Researcher: A glutamate on the phage portal protein sits where an exposed strand runs into a helix, and a helix, a loop and a strand of our 71-residue minibinder all meet there.

The target sequence is MSDIKNMSLNGFFKSNAKSLPDVKVVVSERFTNEDGTPIEWVLHPISTKKVEEITKRNTKTTIKNGKKESVVNEENLNAELLEAVVLYPSLNDADLQDSYGVSSANELLSVMLYPGETQVLTNALQEVMAGTKANDIDELKN

The starting binder is PSPKQIFRRRLRAIKRMARNGEISLDEADRLMDIALALYVVAKGGPNGELRYYSDIGDTDAESLAADAADQ

Folding the sequences together gives this model.
């Protein structure tokens, strides 16, 4: 194990480490580029720390009957995850929000998208959030 | 297994590791936050409020509390 201590860390430095790939998805053919082709939405992977921060903000913990009980607002959690993950279109763009008469990213998605389109976006979020290398989370079972 | 079953299994495993001293309480809290986010996303979207027992001493098989129909 002395060889581990001599191994270079160069590949791990932030400037050298490759980012995970974005997920690109056509949420709806209703949104088109100038050439008439459907726009691809771009979802950007977020760090474990970012997921933890978003979840903590949307979780309230109390003591009930001597046990810790946590309550999560699922709509707010999902909305903040989407806001953090969707790189394009910018859901916080003021002009875009104004065009739909809303003032937040969550309101924008709820007015802009039909249910089937929302499901497409939700599936893409699942892809971004799930590490697809199968065994990482299930290691906790042991 | 359903997203709900996966979430319950992860909670039980995290709590067991914390009780056994294999992870700290802070690590357990972080893992529960991550497991929760993965569950909410995997179940196909938000459904009001989710209540669950986050206490590491809780070994009850019913770690989830339904506030309303969460089907």
């Amino acid at each position: 194990m002395s060889d581990i201590k001599n191994m270079s860390l160069n590949g791990f430095f932030k400037s050298n480490a490759k980012s995970l790939p974005d997920v690109k998805v056509v949420v709806s053919e209703r949104f088109t580029n100038e050439d008439g082709t459907p726009i691809e939405w771009v979802l950007h992977p977020i760090s474990t720390k970012k997921v933890e921060e978003i979840t903590k903000r949307n979780t309230k913990t109390t003591i009930k009957n001597g046990k810790k009980e946590s309550v999560v607002n699922e709509e707010n959690l999902n909305a903040e995850l989407l806001e953090a993950v969707v790189l394009y279109p910018s859901l916080n763009d003021a002009d875009l929000q104004d065009s739909y008469g809303v003032s937040s990213a969550n309101e924008l998605l709820s007015v802009m998208l039909y249910p089937g389109e929302t499901q497409v976006l939700t599936n893409a979020l699942q892809e971004v959030m799930a590490g697809t290398k199968a065994n990482d989370i299930d290691e906790l079972k042991n | 297994p359903s997203p709900k079953q996966i979430f319950r299994r992860r909670l039980r495993a995290i709590k067991r590791m914390a009780r056994n001293g294999e992870i700290s309480l802070d690590e357990a809290d972080r893992l529960m936050d991550i497991a929760l986010a993965l569950y909410v996303v995997a179940k196909g979207g938000p459904n009001g409020e989710l209540r669950y027992y986050s206490d590491i001493g809780d070994t009850d098989a019913e770690s989830l509390a339904a506030d309303a129909a969460d089907q």

How do they fit together?

Modeller: That glutamate is the target's Glu74. The binder's strand pairs with the target strand around Ser70 and Val72, while its second helix lies against the target's helices. Every structure and binding outcome here comes from prediction, and none from measurement.

Researcher: Take the best design so far as the baseline each time. What do the replacements A37M and P46Y do together?

Modeller: Binder Ala37, in the second helix, grazes target Val51, Thr55, Leu77, Leu81 and Met129. Pro46, in the following loop, rests on target Glu74, Glu75 and Asn78. Predicted affinity falls, and the mutant has no reliable bound arrangement. Crowding or a changed loop shape could be responsible, but neither replacement can be singled out.

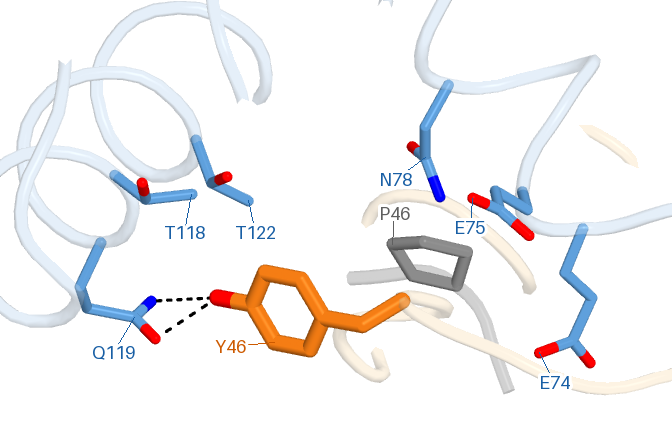
P46Y near target Glu74, Glu75 and Asn78, with the old side chain gray, the new one orange and target residues blue. Only one of the repeated predictions is pictured each time, with dashes for its possible hydrogen bonds; only those that persist from model to model count as bonds in the text.

Researcher: What about N47S?

Modeller: Binder Asn47, in that loop, hydrogen-bonds to target Glu74 through its backbone. Predicted affinity holds steady, so the baseline stays. Serine keeps that bond and adds one from its side chain, apparently for little benefit.

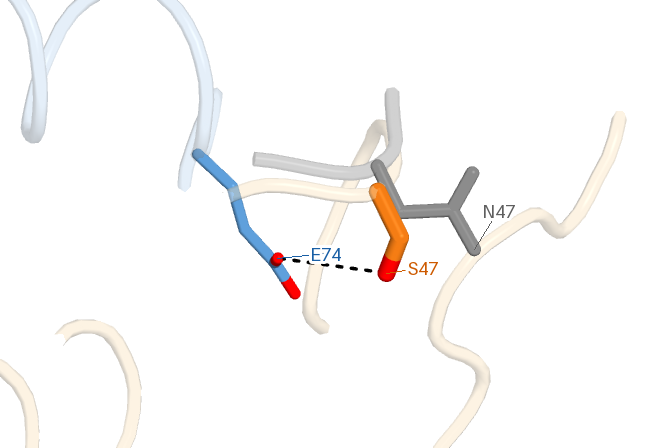
N47S beside target Glu74.

Researcher: And D33L with Y53N?

Modeller: Asp33, in the binder's second helix, lies against target Thr55, and Tyr53, in the binder's strand, against target Lys67 and Glu69. Predicted affinity rises sharply, and this mutant becomes the baseline. Leu33 covers target Thr55 and Lys56, while Asn53 only brushes target Lys68. Binder Leu50 gains packing on target Val72, and binder Asp55 a hydrogen bond to the backbone of target Lys68. Leucine may suit the nonpolar parts of its neighbours, and losing the ring may let the strands settle, but the credit cannot be divided.

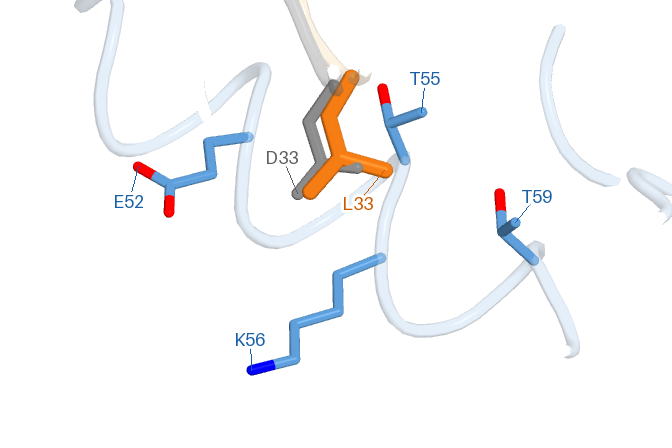
D33L with target Glu52, Thr55, Lys56 and Thr59.

Researcher: How does D58T fare?

Modeller: Asp58, in a binder loop, forms a salt bridge with target Lys67. Predicted affinity rises, and the replacement is carried forward. Threonine hardly reaches that lysine, and binder Asp29 loses its salt bridge to target Lys68, so the contacts do not explain the gain.

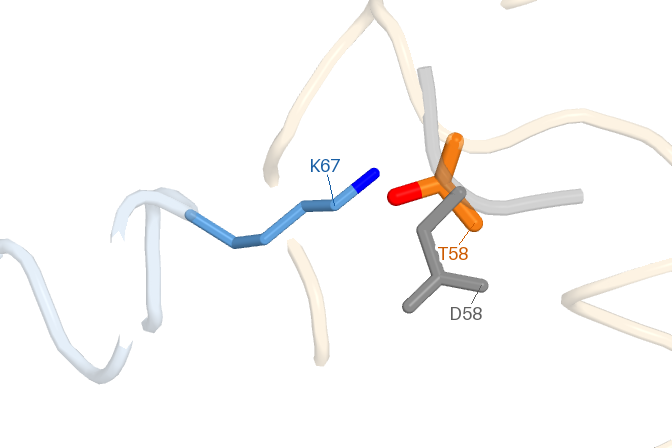
D58T beside target Lys67.

Researcher: What happens with L33M and G45Y?

Modeller: Binder Leu33 sits on target Thr55 and Lys56, and the binder's loop residue Gly45 skims target Glu74. Predicted affinity is about the same, and neither is kept. Methionine also reaches target Thr59, tyrosine still only skims Glu74, and binder Asp29 pairs with target Lys56. Either hydrophobic side chain seems acceptable at 33.

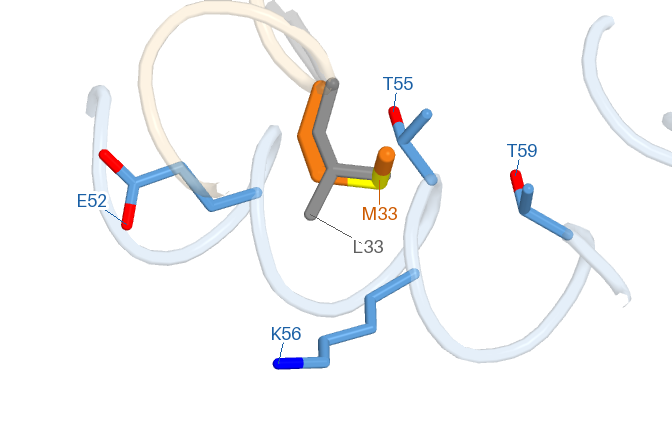
L33M with target Thr55, Lys56 and Thr59.

Researcher: And D55S?

Modeller: Asp55, in the loop after the binder's strand, lies against target Lys67 and Lys68 and bonds to the latter's backbone. Here predicted affinity falls. Serine still hydrogen-bonds to Lys68, and binder Asp29 regains its salt bridge there, but the packing on both lysines goes, which may be the cost.

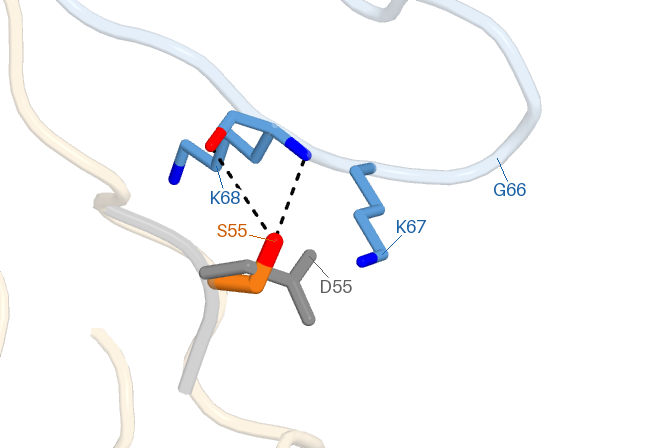
D55S with target Gly66, Lys67 and Lys68.

Researcher: What does R10I do?

Modeller: Arg10, in the binder's first helix, touches target Ile137 and forms a salt bridge with target Asp138. Predicted affinity hardly moves, and arginine stays. Isoleucine makes no consistent contact with the target, suggesting that those interactions contribute little.

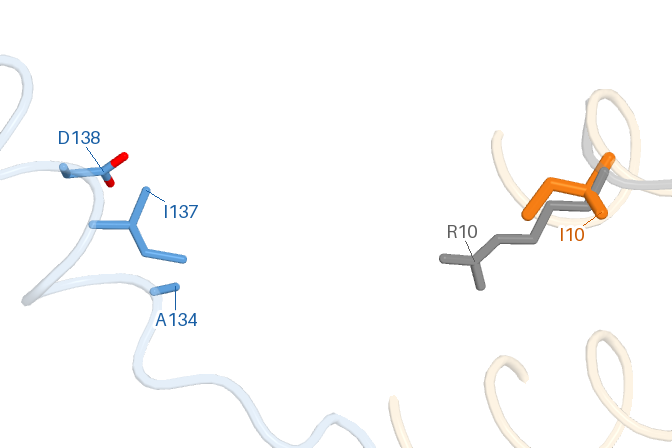
R10I near target Ala134, Ile137 and Asp138.

Researcher: How about L33Q with L36H?

Modeller: Both leucines, in the binder's second helix, rest on target Thr55. Leu33 also meets target Lys56, and Leu36 target Val72. Predicted affinity falls steeply, and the binder can no longer be placed with confidence. Polar groups may be costly to bury here, though the two effects cannot be separated.

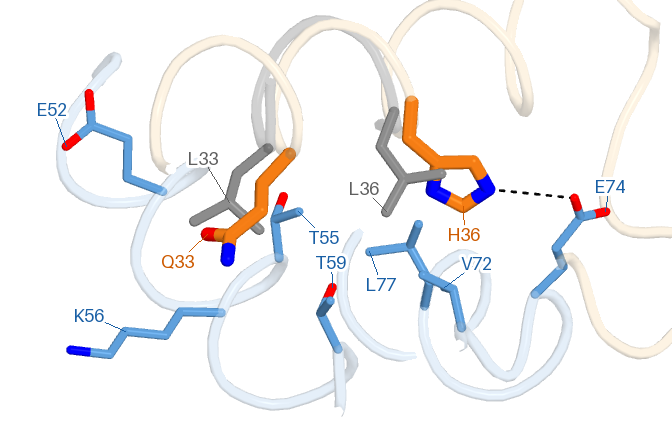
L36H and L33Q near target Thr55, Lys56, Thr59 and Val72.

Researcher: What about D55E?

Modeller: Binder Asp55, again, contacts target Lys67 and Lys68. Predicted affinity falls. Glutamate packs against Lys68 and hydrogen-bonds to it but, like serine, loses Lys67. Negative charge alone seems insufficient, and aspartate's particular shape probably lets it engage both lysines.

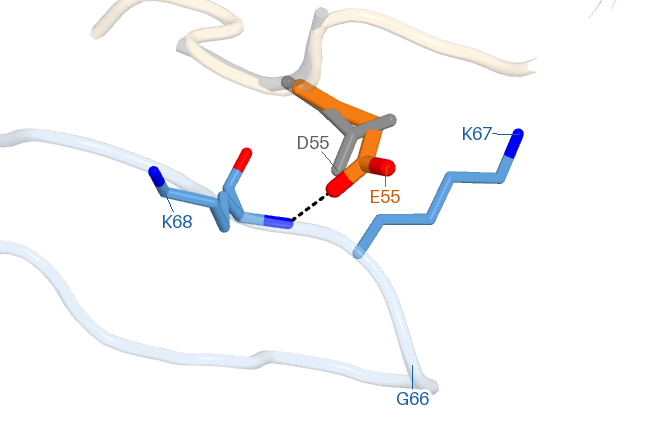
D55E with target Gly66, Lys67 and Lys68.

Researcher: And R51T?

Modeller: Arg51, in the binder's strand, lies across target Glu69 and Val71, making a salt bridge with the glutamate. Predicted affinity stays level, and the baseline is unchanged. Threonine touches both without the bridge, and binder Leu33 reaches target Thr59. The charge pair may be dispensable, or threonine's preference for strands may offset its loss.

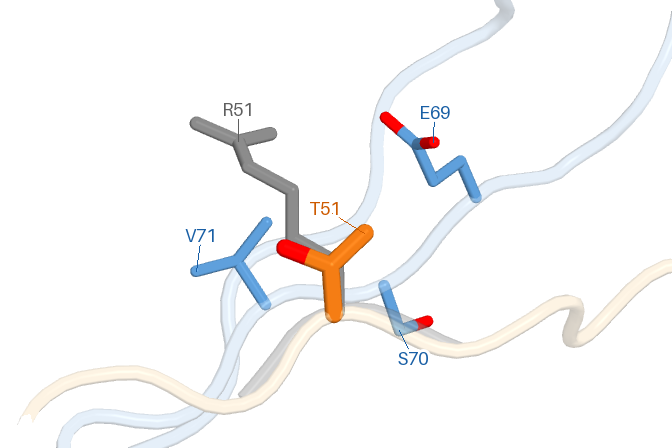
R51T with target Glu69, Ser70 and Val71.

Researcher: What comes of N53W?

Modeller: Asn53, in the binder's strand, makes only a glancing contact with target Lys68. There is a large fall in predicted affinity. Tryptophan lies on target Lys67 and Glu69, as tyrosine does in the starting design. Although binder Asp29 regains its bridge to Lys68, binder Ser54 loses its hydrogen bond to target Ser70, and binder Asp55 and Lys43 lose packing on target Lys67 and Glu74, respectively. A bulky ring here probably disturbs more useful contacts nearby.

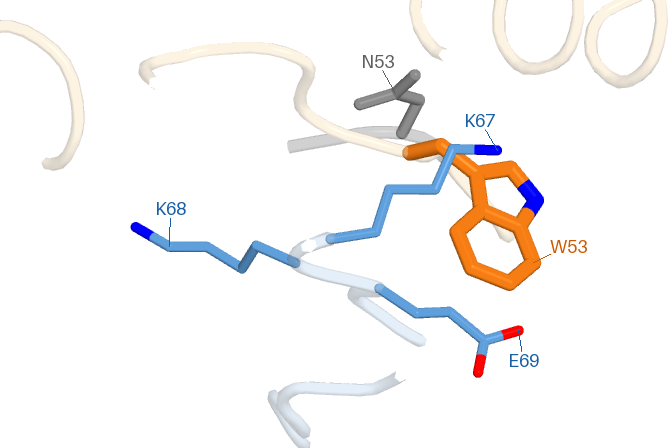
N53W with target Lys67, Lys68 and Glu69.

Researcher: How does R10N compare?

Modeller: Binder Arg10 contacts target Ile137 and Asp138. Predicted affinity is essentially unchanged, so the mutant is set aside. Asparagine touches Ile137 and bonds to the target backbone there and at Asn135. With three unlike side chains faring alike, this position looks peripheral.

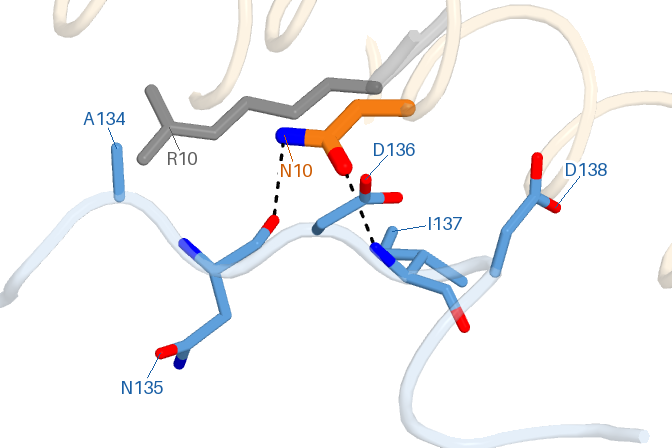
R10N near target Asn135, Ile137 and Asp138.

Researcher: What about L31W with A37Y?

Modeller: Both sit in the binder's second helix, Leu31 just reaching target Ile137 and Leu140, and Ala37 lightly meeting the largely hydrophobic patch around target Val51 and Met129. Predicted affinity falls a long way. Tryptophan settles on target Asp136, Ile137 and Leu140, and tyrosine on Val51 and Met129, but binder Ile34 loses target Thr48, Val51 and Glu52. The added bulk may lever the helix away. Both mutants enlarging position 37 fare worse, though neither isolates it.

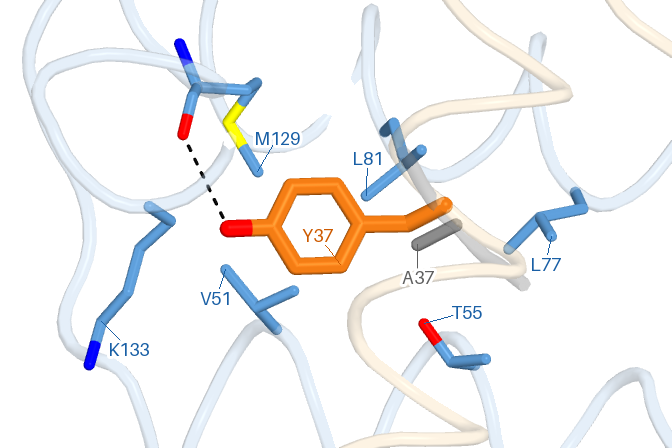
A37Y among target Val51, Thr55, Leu77, Leu81 and Met129.

Researcher: And L50D?

Modeller: Leu50, in the binder's strand, shares a backbone hydrogen bond with target Val72 and packs against it and target Glu74. With this replacement, predicted affinity falls. Aspartate keeps the bond but loses the Val72 packing and brings a negative charge close to Glu74, while binder Lys43 stops packing on that glutamate. Repulsion is a likely cause.

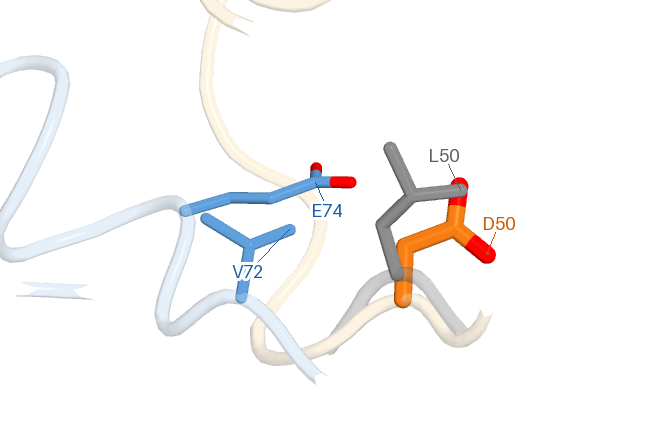
L50D with target Val72 and Glu74.

Researcher: What do L50N and N53D do together?

Modeller: Binder Leu50 rests on target Val72 and Glu74, while binder Asn53 grazes target Lys68. Predicted affinity shows no real change, and neither is adopted. Asn50 preserves leucine's contacts, and Asp53 only brushes target Lys67 and Lys68. Among other shifts, binder Thr58 gains a hydrogen bond to Lys67 and binder Gly48 loses one to Glu74. This fits charge, more than polarity, being the problem at 50, although N53D could mask a cost.

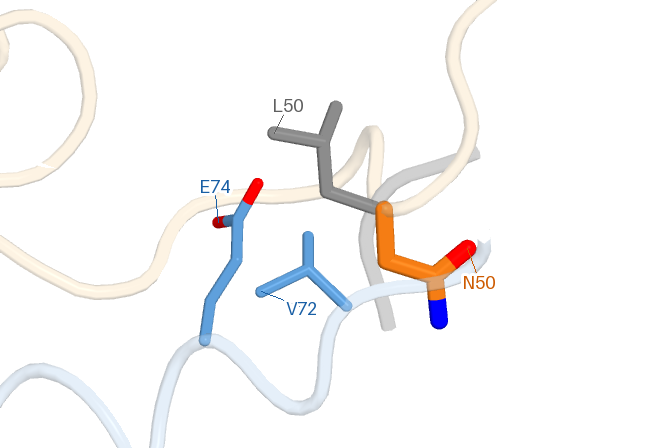
L50N with target Val72 and Glu74.

Researcher: How about L36A?

Modeller: Leu36, in the binder's second helix, presses on target Thr55 and Val72. Predicted affinity rises, making this the baseline. Alanine scarcely reaches Val72, but binder Leu33 now packs on target Thr59, binder Ala37 meets Thr55, and binder Asp29 pairs with target Lys68. Binder Ile34 and Lys43 give up packing on target Val51 and Glu74, respectively. The smaller side chain plausibly lets the helix seat itself better.

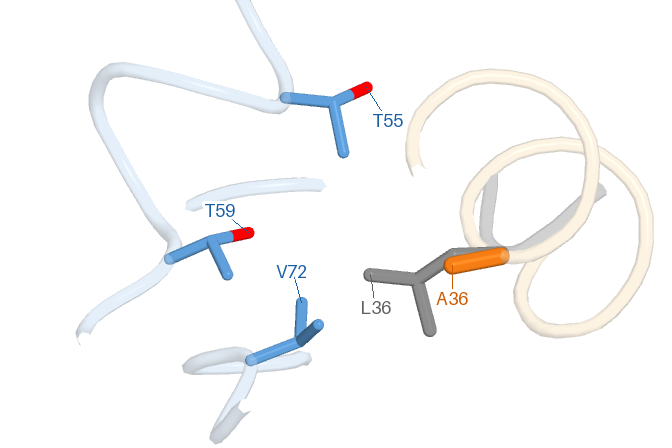
L36A with target Thr55, Thr59 and Val72.

Researcher: And E49I with S54M?

Modeller: Glu49, in the binder's strand, lies on target Val71. Ser54, just past that strand, hydrogen-bonds to target Ser70 and, through its backbone, to target Lys68. Predicted affinity falls for this pair. Isoleucine makes only faint contacts. Methionine keeps the backbone bond and spreads over target Lys68, Glu69 and Ser70, but the bonds to Ser70 vanish, and binder Asp55 loses its packing and backbone pairing with Lys68. Losing that network may matter, though E49I could contribute.

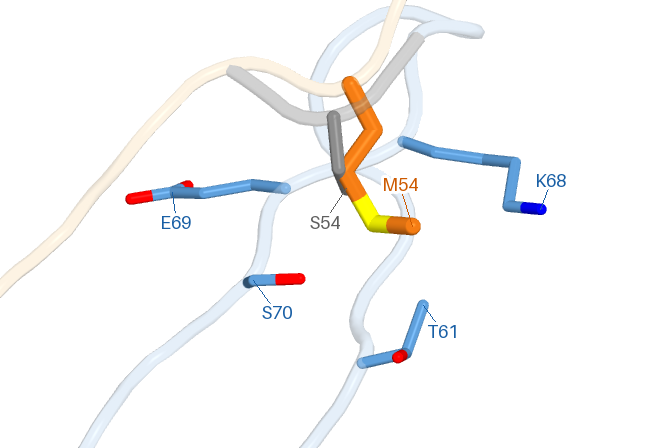
S54M with target Lys68, Glu69 and Ser70.

Researcher: What does N47Q do?

Modeller: The binder's loop residue Asn47 bonds through its backbone to target Glu74. Predicted affinity remains much the same, so asparagine stays. Glutamine keeps that bond, while binder Gly48 loses one to target Glu75. As with serine, the backbone seems to do the work.

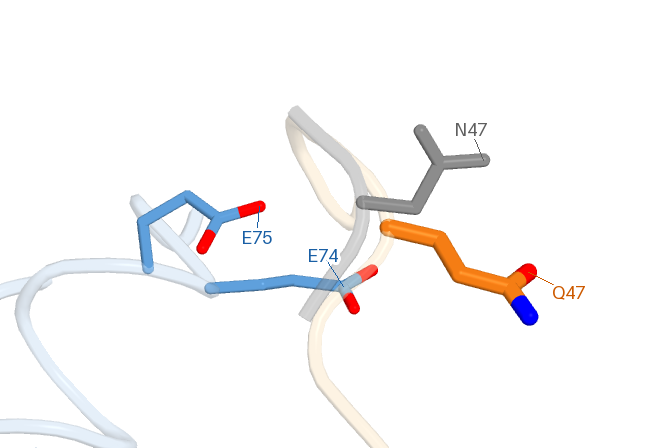
N47Q beside target Glu74 and Glu75.

Researcher: Which design ranks best overall?

Modeller: The one carrying D33L, L36A, Y53N and D58T. Its predicted affinity is far above the starting design's, and its interface is modelled with confidence.

Its sequence is PSPKQIFRRRLRAIKRMARNGEISLDEADRLMLIAAALYVVAKGGPNGELRYNSDIGTTDAESLAADAADQ

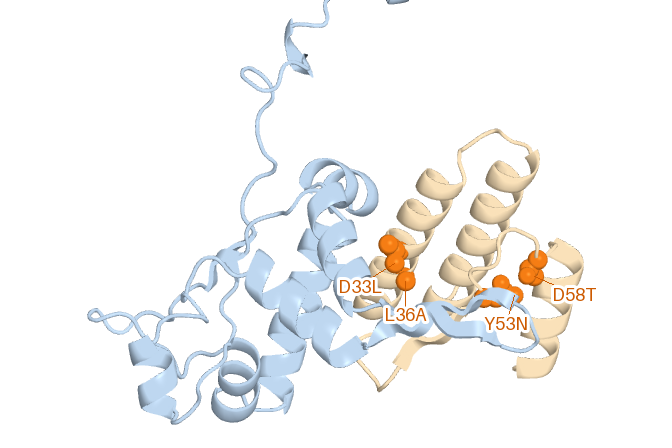
The final complex, with the target pale blue, the binder pale orange and side chains that differ from the start as orange spheres.

Researcher: So what does this target want from a binder?

Modeller: The predictions favor backbone pairing from binder Gly48, Leu50, Tyr52 and Ser54 to target Glu74, Val72, Ser70 and Lys68, respectively. Beside that, they favor a hydrophobic helix face, with leucine or methionine at binder position 33 alongside Ile34, Val40 and Val41, and alanine at 36 and probably 37. Further along the binder, they prefer a small polar residue at 53, probably serine at 54, aspartate at 55 and threonine over aspartate at 58. Binder positions 10, 47 and 51 appear tolerant. The predictions argue against a large ring at 53, negative charge at 50 beside target Glu74 and, from paired replacements only, bulk at 37 or polar side chains at both 33 and 36.